# Reshaping an antibody against a HicB-like antitoxin

The starting design is an antibody Fv that the model cannot place reliably on its target, a HicB-like antitoxin domain-containing protein from a candidate division Zixibacteria bacterium. All structures and binding effects here are computed predictions, not experimental findings.

Target: MTRQLPIIVERCEEGGFFAECPLLPGCHVQGETYEETLKEIQAAVEAMIDDYIASGDPLPVGAPILTTVTVER

Starting design: VH: EVQLQQSGPELVKPGASVKVSCKASGYTSTAIGMYWVKQNHGESLEWIAYIQPGSGRAFYNQKFQGKATVTLDKSSSTAFMHLNSLTSEDSAVYYCARYGHSLQFWGQGTLVTVSA VL: QAVVTQESALTTSPGETVTLTCRSSTGAIGPGQYVNWVQEKPDHLFSGLIGVTNKRAPGVPARFSGSLTGDKAVLTITGAQTEDEAIYFCALQHRTTLVFGGGTKLTVL

Predicted structure:
């Protein structure tokens, strides 16, 4: 079964990248390049999904919507 | 249920090295990540290192850079921490704690005693 | 590096609501920082209760809740029970790093 989970990737001020999956609390990684970080978060998400399955916990569901608000300053 | 089993206590002399193991069991996942934590006398805790799932890349508390080296054996679902050049200040209980899930699962601890 | 401060000891009674606090020396706990709460029971029995500031680990009783209030993180035990007697650590998390507080010894009489 194919699932899509959202990730957030940020560029770190010290260099490199940090990524997390907001639907999976505690699911995060760091890497030196964007591409490496995407590979790392993929593996971390898979591992945490396996943990949910093994423990019998309900898998996270939902499709977050990314949107914007306008501010004037 | 996931369980973390650490290797037994170590009594060693100054200057020696030890290798603490932490085996994850209770499931068949091949991707594990692990935090390593030191509990000093008087109950304080210090983060030592983190080894992330997948690649097994390690990140260290600067205080332990050069003292600790953490590794992962995916085939046995076992994480390791190597402590070198031990002194009496390294005498403590060392824990592994599973990556993610609110640090829910911890190993039972490994007592390291450094005695002349 | 930040210093994380907790009460050294608190005493409560069964059925009471008790709050444990966790402060960072660098000021308010802000974006990109999370707080974990970990329980230590006798014989070095550690288990995580709360992660990502307010998310209970599976199987943790609902009487445990985590929140941010003002400039601190709070663990609330609503209706404390005798088995809640333990040492409680908070850990301030920024990305992959953790800084632990000194721990709060909770006594339930």
């Amino acid at each position: 079964m194919t699932r899509q989970l959202p990730i957030i990737v940020e560029r770190c001020e010290e260099g490199g990248f940090f990524a997390e999956c907001p639907l999976l609390p505690g699911c995060h990684v760091q890497g030196e390049t964007y591409e490496e970080t995407l590979k790392e978060i993929q593996a971390a998400v898979e591992a945490m999904i396996d943990d949910y399955i093994a423990s019998g916990d309900p898998l996270p569901v939902g499709a977050p919507i990314l949107t914007t608000v306008t501010v004037e300053r | 249920e996931v369980q973390l089993q650490q290797s037994g206590p170590e009594l060693v002399k100054p200057g020696a090295s030890v290798k603490v193991s932490c085996k994850a069991s209770g499931y068949t996942s091949t991707a594990i990540g692990m935090y390593w934590v030191k509990q000093n006398h008087g109950e304080s805790l210090e983060w030592i290192a983190y080894i992330q799932p997948g690649s097994g890349r390690a990140f260290y508390n600067q205080k332990f850079q050069g003292k600790a080296t953490v590794t992962l054996d995916k085939s046995s679902s076992t994480a390791f921490m190597h402590l070198n050049s031990l002194t009496s200040e390294d005498s403590a209980v060392y824990y592994c704690a599973r990556y993610g899930h609110s640090l829910q699962f911890w190993g039972q601890g490994t007592l390291v005693t450094v005695s002349a | 590096q930040a210093v994380v401060t907790q009460e050294s000891a608190l005493t409560t009674s069964p059925g009471e609501t008790v709050t444990l606090t966790c402060r960072s020396s660098t000021g308010a706990i802000g974006p990109g920082q999370y707080v974990n709460w970990v329980q230590e029971k006798p014989d070095h029995l550690f288990s995580g209760l709360i992660g990502v500031t307010n998310k209970r680990a599976p199987g943790v009783p609902a009487r445990f809740s985590g929140s941010l209030t003002g400039d601190k993180a709070v663990l609330t035990i609503t209706g404390a029970q005798t088995e809640d007697e333990a040492i409680y650590f908070c850990a301030l998390q920024h990305r992959t790093t953790l800084v632990f507080g000194g721990g709060t010894k909770l006594t339930v009489l």

Numbering runs sequentially along each chain. Binder residues are marked VH or VL, and unmarked residues are the target's.

## Step 1

Problem: With no contacts yet established, what comes of changing VH Thr28 to Ile and VL Arg95 to Tyr?

Solution: A predicted gain makes this the current lead. VL Tyr95, in CDR-L3, rests against Cys12 and Phe18, while VH Ile28 makes no lasting contact. An aromatic ring plausibly suits that nonpolar patch, though neither substitution is tested alone.

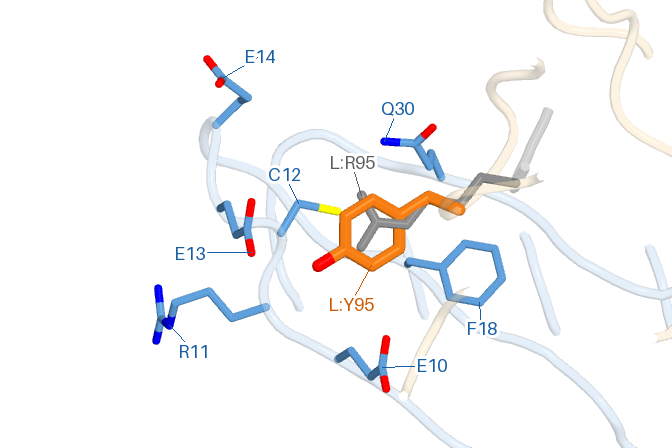
VL Arg95 to Tyr near Cys12 and Phe18, with the old side chain gray, the new orange and target residues blue. Only one of the repeated predictions is pictured each time, with dashes for its possible hydrogen bonds; the discussion ignores those that don't recur across predictions.

## Step 2

Problem: VH Arg57 forms salt bridges with Glu32 and Glu36, and VH His101 lies against Pro25. What if both become Trp?

Solution: Predicted affinity decreases sharply, and no reliable pose remains. Tryptophan may be too bulky at one or both sites.

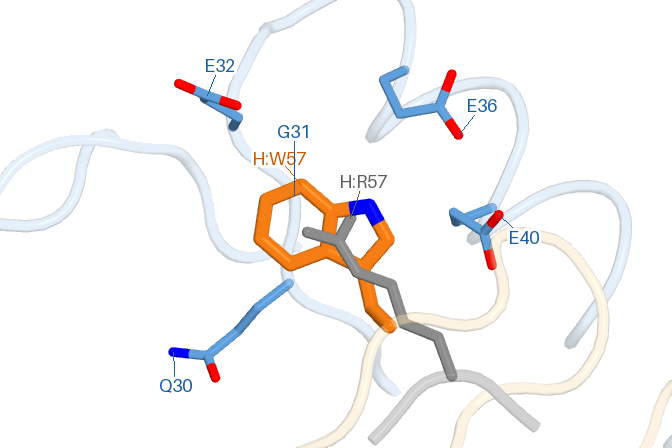
VH Arg57 to Trp near Glu32, Glu36 and Glu40.

## Step 3

Problem: VL Gln93 grazes His28, and VL Tyr95 covers Cys12 and Phe18. How do VL Gln93 to Met and VL Tyr95 to Arg fare?

Solution: The predicted loss is large, and placement becomes uncertain. Trading the ring for a flexible, charged side chain is a likely contributor.

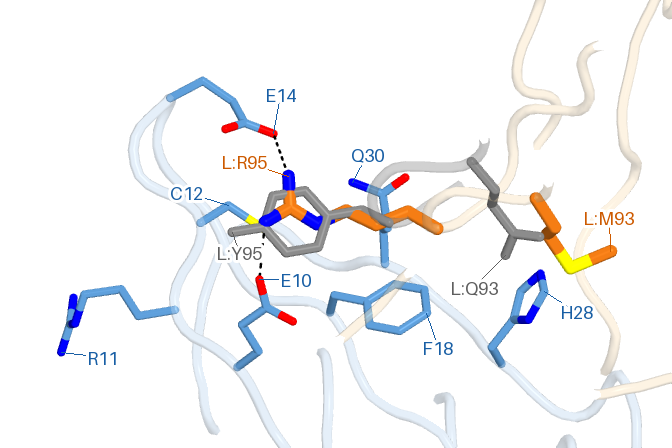
VL Tyr95 to Arg and VL Gln93 to Met near Cys12, Phe18 and His28.

## Step 4

Problem: At those same contacts, what about VL Gln93 to Asp with VL Tyr95 to Arg?

Solution: Predicted affinity decreases, again without a dependable pose. The shared arginine is the natural suspect, although VL position 93 changes both times.

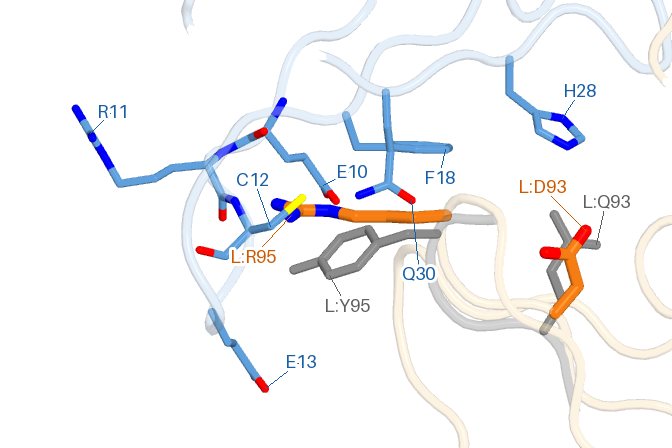
VL Tyr95 to Arg and VL Gln93 to Asp, overlaid on the earlier pose near Cys12, Phe18 and His28.

## Step 5

Problem: VH Tyr27, in CDR-H1, only brushes Ala54. What does VH Tyr27 to Pro do?

Solution: It brings a predicted loss and an unsettled pose. So faint a contact explains little, but proline may distort the loop.

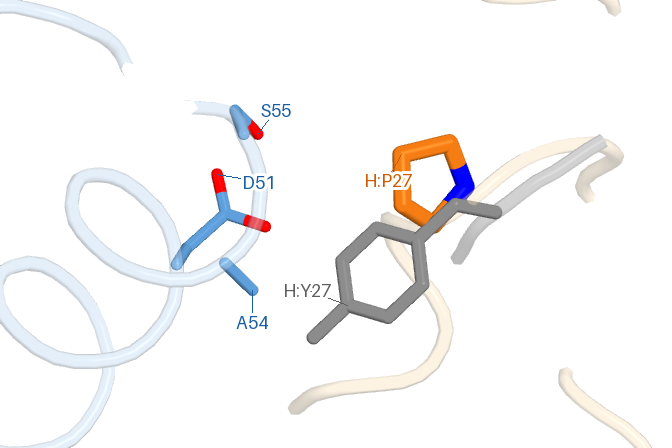
VH Tyr27 to Pro, overlaid on the earlier pose near Asp51 and Ala54.

## Step 6

Problem: VH Gly54, in CDR-H2, skims the helical Ala43, Ala44 and Ala47. What follows from VH Gly54 to Glu?

Solution: Predicted affinity decreases, leaving no convincing pose. This alanine surface probably offers little room and no partner for a charge.

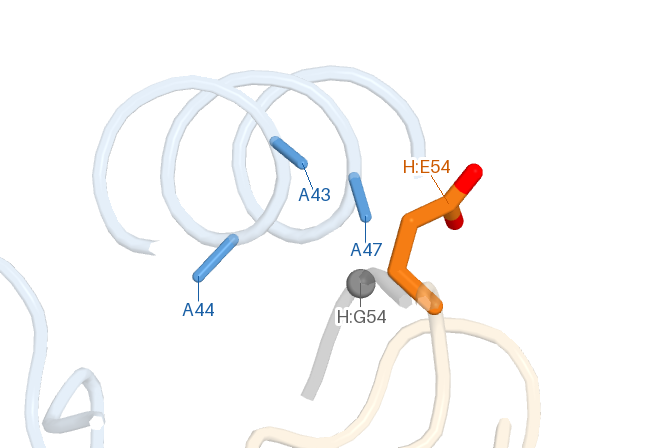
VH Gly54 to Glu, overlaid on the earlier pose near Ala43, Ala44 and Ala47.

## Step 7

Problem: VH Tyr50 packs against His28 and hydrogen-bonds to its side chain and backbone, while VL Tyr95 meets Cys12 and Phe18. What about VH Tyr50 to Phe with VL Tyr95 to Ser?

Solution: The pair gives a predicted loss and cannot be placed reliably. Phenylalanine lacks the hydroxyl but keeps a ring, so serine's inability to cover the patch may matter more.

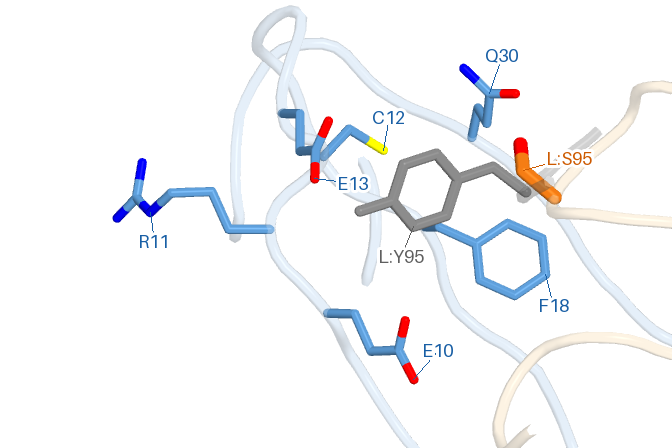
VL Tyr95 to Ser near Cys12 and Phe18.

## Step 8

Problem: VH Arg57 pairs with Glu32 and Glu36. What is the effect of VH Arg57 to His?

Solution: Predicted affinity increases, and the substitution joins the current lead. VH His57 hydrogen-bonds to Glu40 instead. VL Tyr95 gains packing with Gln30, and VL Thr96 gains Val29 packing and a backbone hydrogen bond to Gln30. Three contacts lapse: VH Gln52 with Glu40 and VL Tyr34 with Glu20, both hydrogen bonds, and VH Tyr99 against Gly26. The shorter side chain may allow a better overall seating, outweighing the exposed salt bridges.

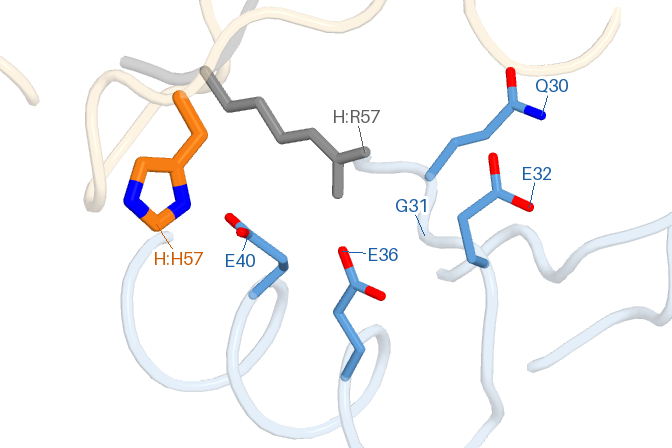
VH Arg57 to His near Glu32, Glu36 and Glu40.

## Step 9

Problem: VH Phe59 leans on Gln30, and VH Gln104 has no stable target contact. How do VH Phe59 to Leu and VH Gln104 to Glu fare?

Solution: Both carry forward with a predicted gain. VH Leu59 still meets Gln30, and VH Glu104 stays clear of the target. VH Tyr99 regains Gly26, and VH Gly100 forms a backbone-to-backbone hydrogen bond with it. Either substitution might help CDR-H3 settle.

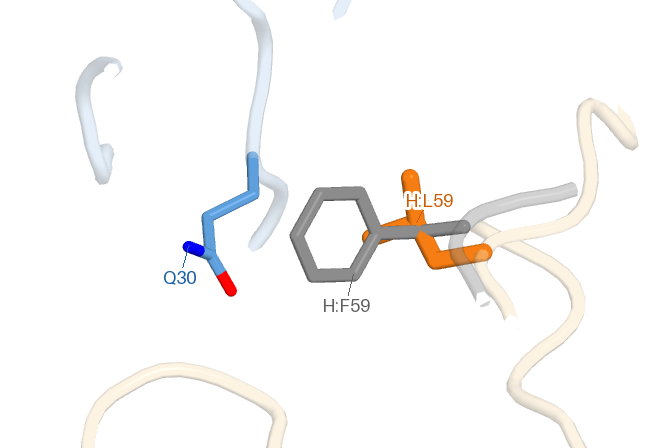
VH Phe59 to Leu beside Gln30.

## Step 10

Problem: VH Met34 has no regular target contact, VH Tyr50 bonds to and packs against His28, and VL Gly32 grazes Glu10. What comes of VH Met34 to Leu, VH Tyr50 to Trp and VL Gly32 to Glu?

Solution: Predicted affinity increases, and all three enter the current lead. VH Trp50 keeps the His28 packing without the hydrogen bonds, while the other two make no persistent contact. VH Ser29 gains a hydrogen bond to Asp51, and VL Thr96 leaves Val29. These contacts do not reveal which substitution helps.

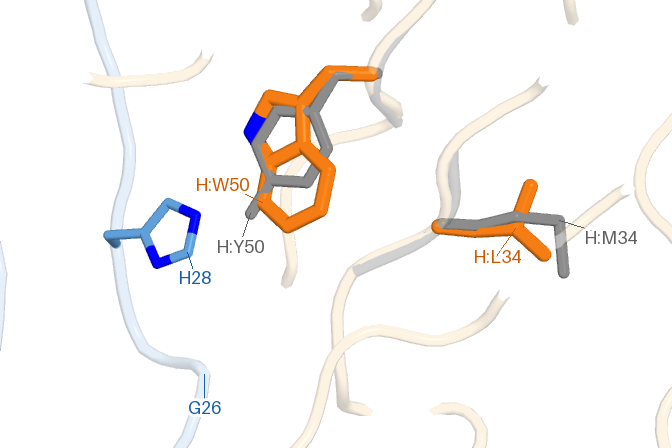
VH Tyr50 to Trp and VH Met34 to Leu, with Gly26 and His28.

## Step 11

Problem: VH Gln52 packs against Val29 and hydrogen-bonds to the Gln30 backbone and, once again, Glu40. VH Leu59 touches Gln30, and VH Gly100 bonds to Gly26. What about VH Gln52 to Phe, VH Leu59 to His and VH Gly100 to Asn?

Solution: A large predicted loss follows, with no trustworthy pose. Phenylalanine cannot make glutamine's hydrogen bonds, and asparagine may crowd Gly26, but their shares cannot be separated.

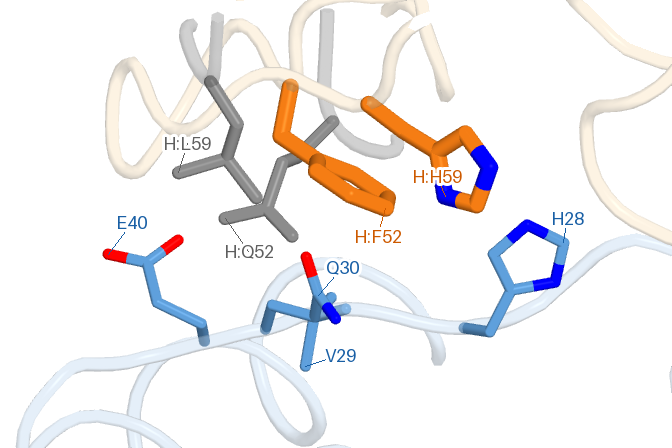
VH Gln52 to Phe and VH Leu59 to His near Val29, Gln30 and Glu40.

## Step 12

Problem: VH Trp50 lies against His28, VH Leu59 against Gln30, and VH Tyr99 against Gly26 and His28. How do VH Trp50 to Gln, VH Leu59 to Phe and VH Tyr99 to Ser fare?

Solution: Predicted affinity falls steeply, and the pose becomes indeterminate. Removing both rings around His28 is the likeliest cause.

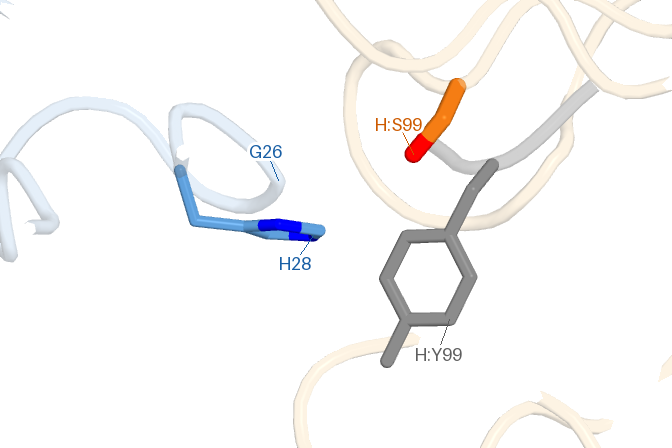
VH Tyr99 to Ser near Gly26 and His28.

## Step 13

Problem: VH Ser29 hydrogen-bonds to Asp51. VL Tyr34 packs against Glu20, its hydrogen bond there restored. What follows from VH Ser29 to Gly with VL Tyr34 to Leu?

Solution: The model predicts a large loss and finds no firm placement. Each substitution removes a hydroxyl serving a target carboxylate, and either could matter.

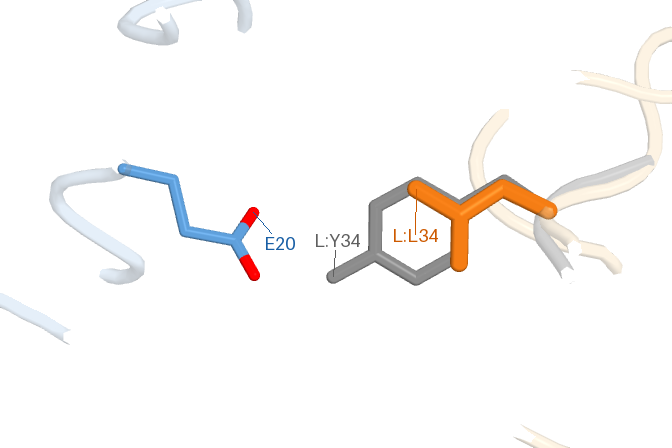
VL Tyr34 to Leu, overlaid on the earlier pose beside Glu20.

## Step 14

Problem: VH Trp50 rests on His28, while VH Ser102 lacks a consistent contact. What about VH Trp50 to Tyr and VH Ser102 to Gly?

Solution: Predicted affinity is essentially unchanged, so the current lead stands. VH Tyr50 packs against His28 and recovers its hydrogen bonds, and VH Gly102 stays unengaged. Either ring appears adequate.

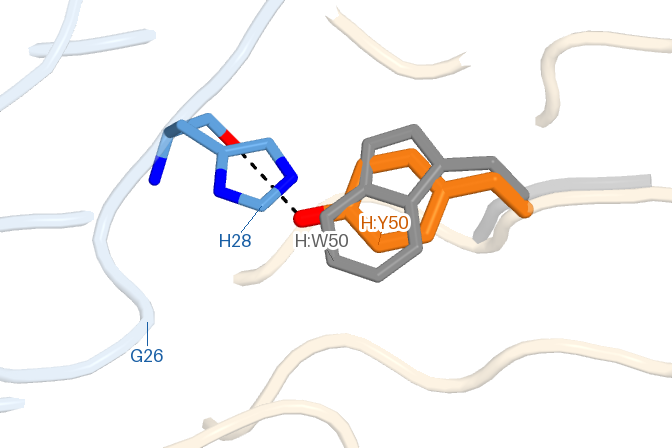
VH Trp50 to Tyr near Gly26 and His28.

## Step 15

Problem: Neither VH Ser102 nor VL Glu32 steadily touches the target. What if both become Gly?

Solution: There is no appreciable predicted change, and the current lead stays. Neither glycine engages the target, so both side chains seem dispensable. With step 14, this hints that VH Leu34 contributes in step 10, though it is never isolated.

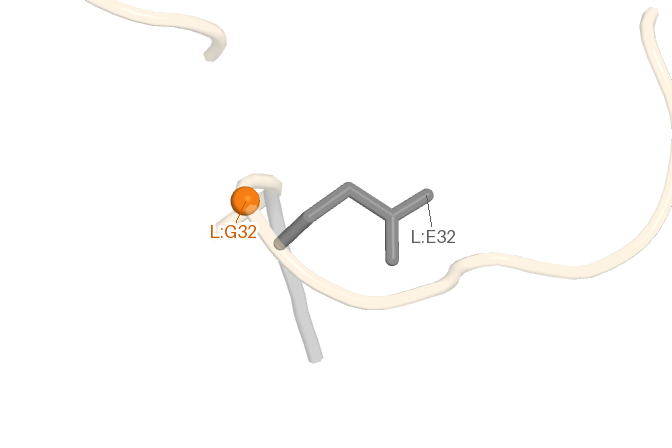
VL Glu32 to Gly, with no target residue close enough to draw.

## Step 16

Problem: VH Tyr99, in CDR-H3, spans Gly26 and His28. What does VH Tyr99 to Leu do?

Solution: Predicted affinity decreases greatly. VH Leu99 reaches only Gly26. VH Ala31 also loses Met48 and Asp51, and VH Pro53 loses Val29. The ring's reach to His28 probably helps seat the neighboring loops.

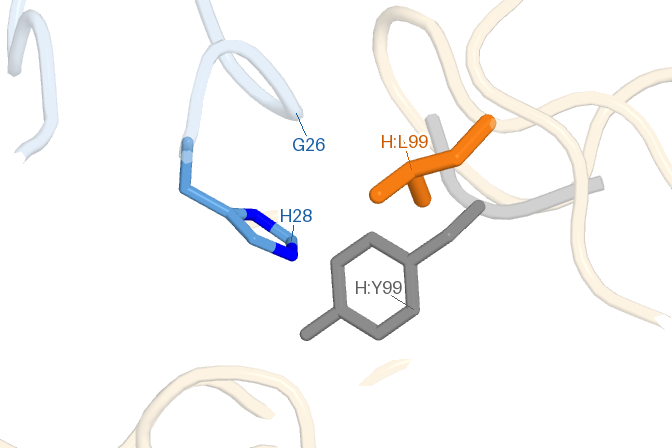
VH Tyr99 to Leu near Gly26 and His28.

## Step 17

Problem: The VH Gly100 backbone hydrogen-bonds to that of Gly26. What is the effect of VH Gly100 to Asp?

Solution: The result is a large predicted loss. VH Asp100 merely brushes Pro25 and Gly26, without the bond. VH Tyr27 gains packing against Asp51, but VH Ser29 loses its hydrogen bond there. As asparagine also suggests in step 11, this close approach may leave no room for a side chain.

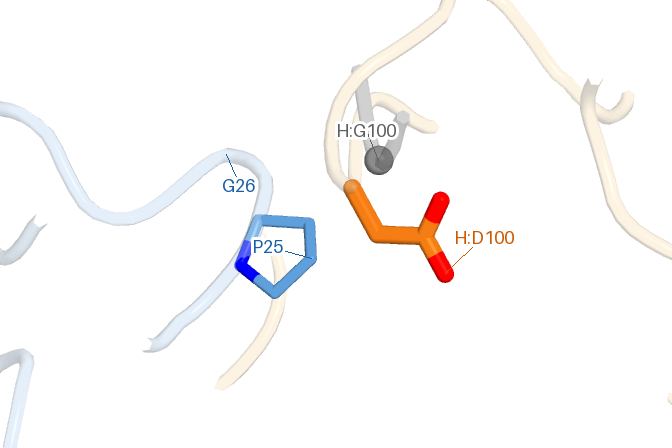
VH Gly100 to Asp near Pro25 and Gly26.

## What the predictions favor

The best design comes from step 10, with a large predicted gain over the start and an interface modelled with moderate confidence. It carries VH Ile28, VH Leu34, VH Trp50, VH His57, VH Leu59, VH Glu104, VL Glu32 and VL Tyr95.

Final design: VH: EVQLQQSGPELVKPGASVKVSCKASGYISTAIGLYWVKQNHGESLEWIAWIQPGSGHALYNQKFQGKATVTLDKSSSTAFMHLNSLTSEDSAVYYCARYGHSLEFWGQGTLVTVSA VL: QAVVTQESALTTSPGETVTLTCRSSTGAIGPEQYVNWVQEKPDHLFSGLIGVTNKRAPGVPARFSGSLTGDKAVLTITGAQTEDEAIYFCALQHYTTLVFGGGTKLTVL

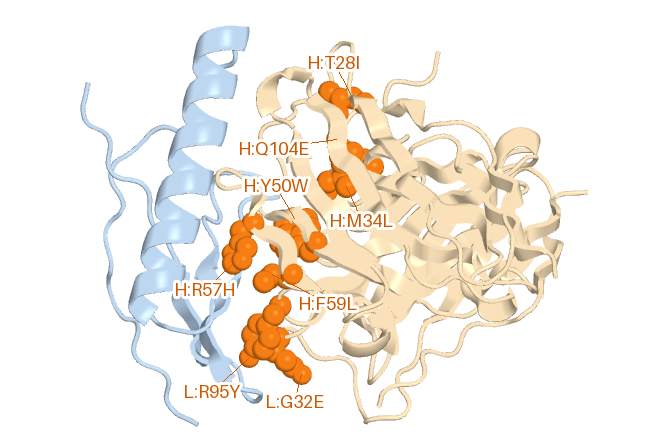
The final complex, with the target pale blue, the binder pale orange and side chains that differ from the start as orange spheres.

The predictions favor aromatic rings on the target's strands: VL Tyr95 over Cys12 and Phe18, and VH Tyr99 with Trp or Tyr at VH 50 around His28. VH Leu59 and VL Thr96 meet Gln30.

Acidic residues are best met in these models by uncharged hydrogen-bond donors: VH Gln52, VH Ser55 and VH His57 for Glu40, VH Ser29 for Asp51, VL Tyr34 for Glu20, and VL His94 for Glu13. Compact VH Ala31 and VH Pro53 fit the helix, while VH Gly100 and VH His101 meet the loop at Gly26 and Pro25.

The predictions argue against acidic side chains at VH 54 or VH 100, proline at VH 27, and losing the ring at VH 99 or, on evidence from paired substitutions, VL 95.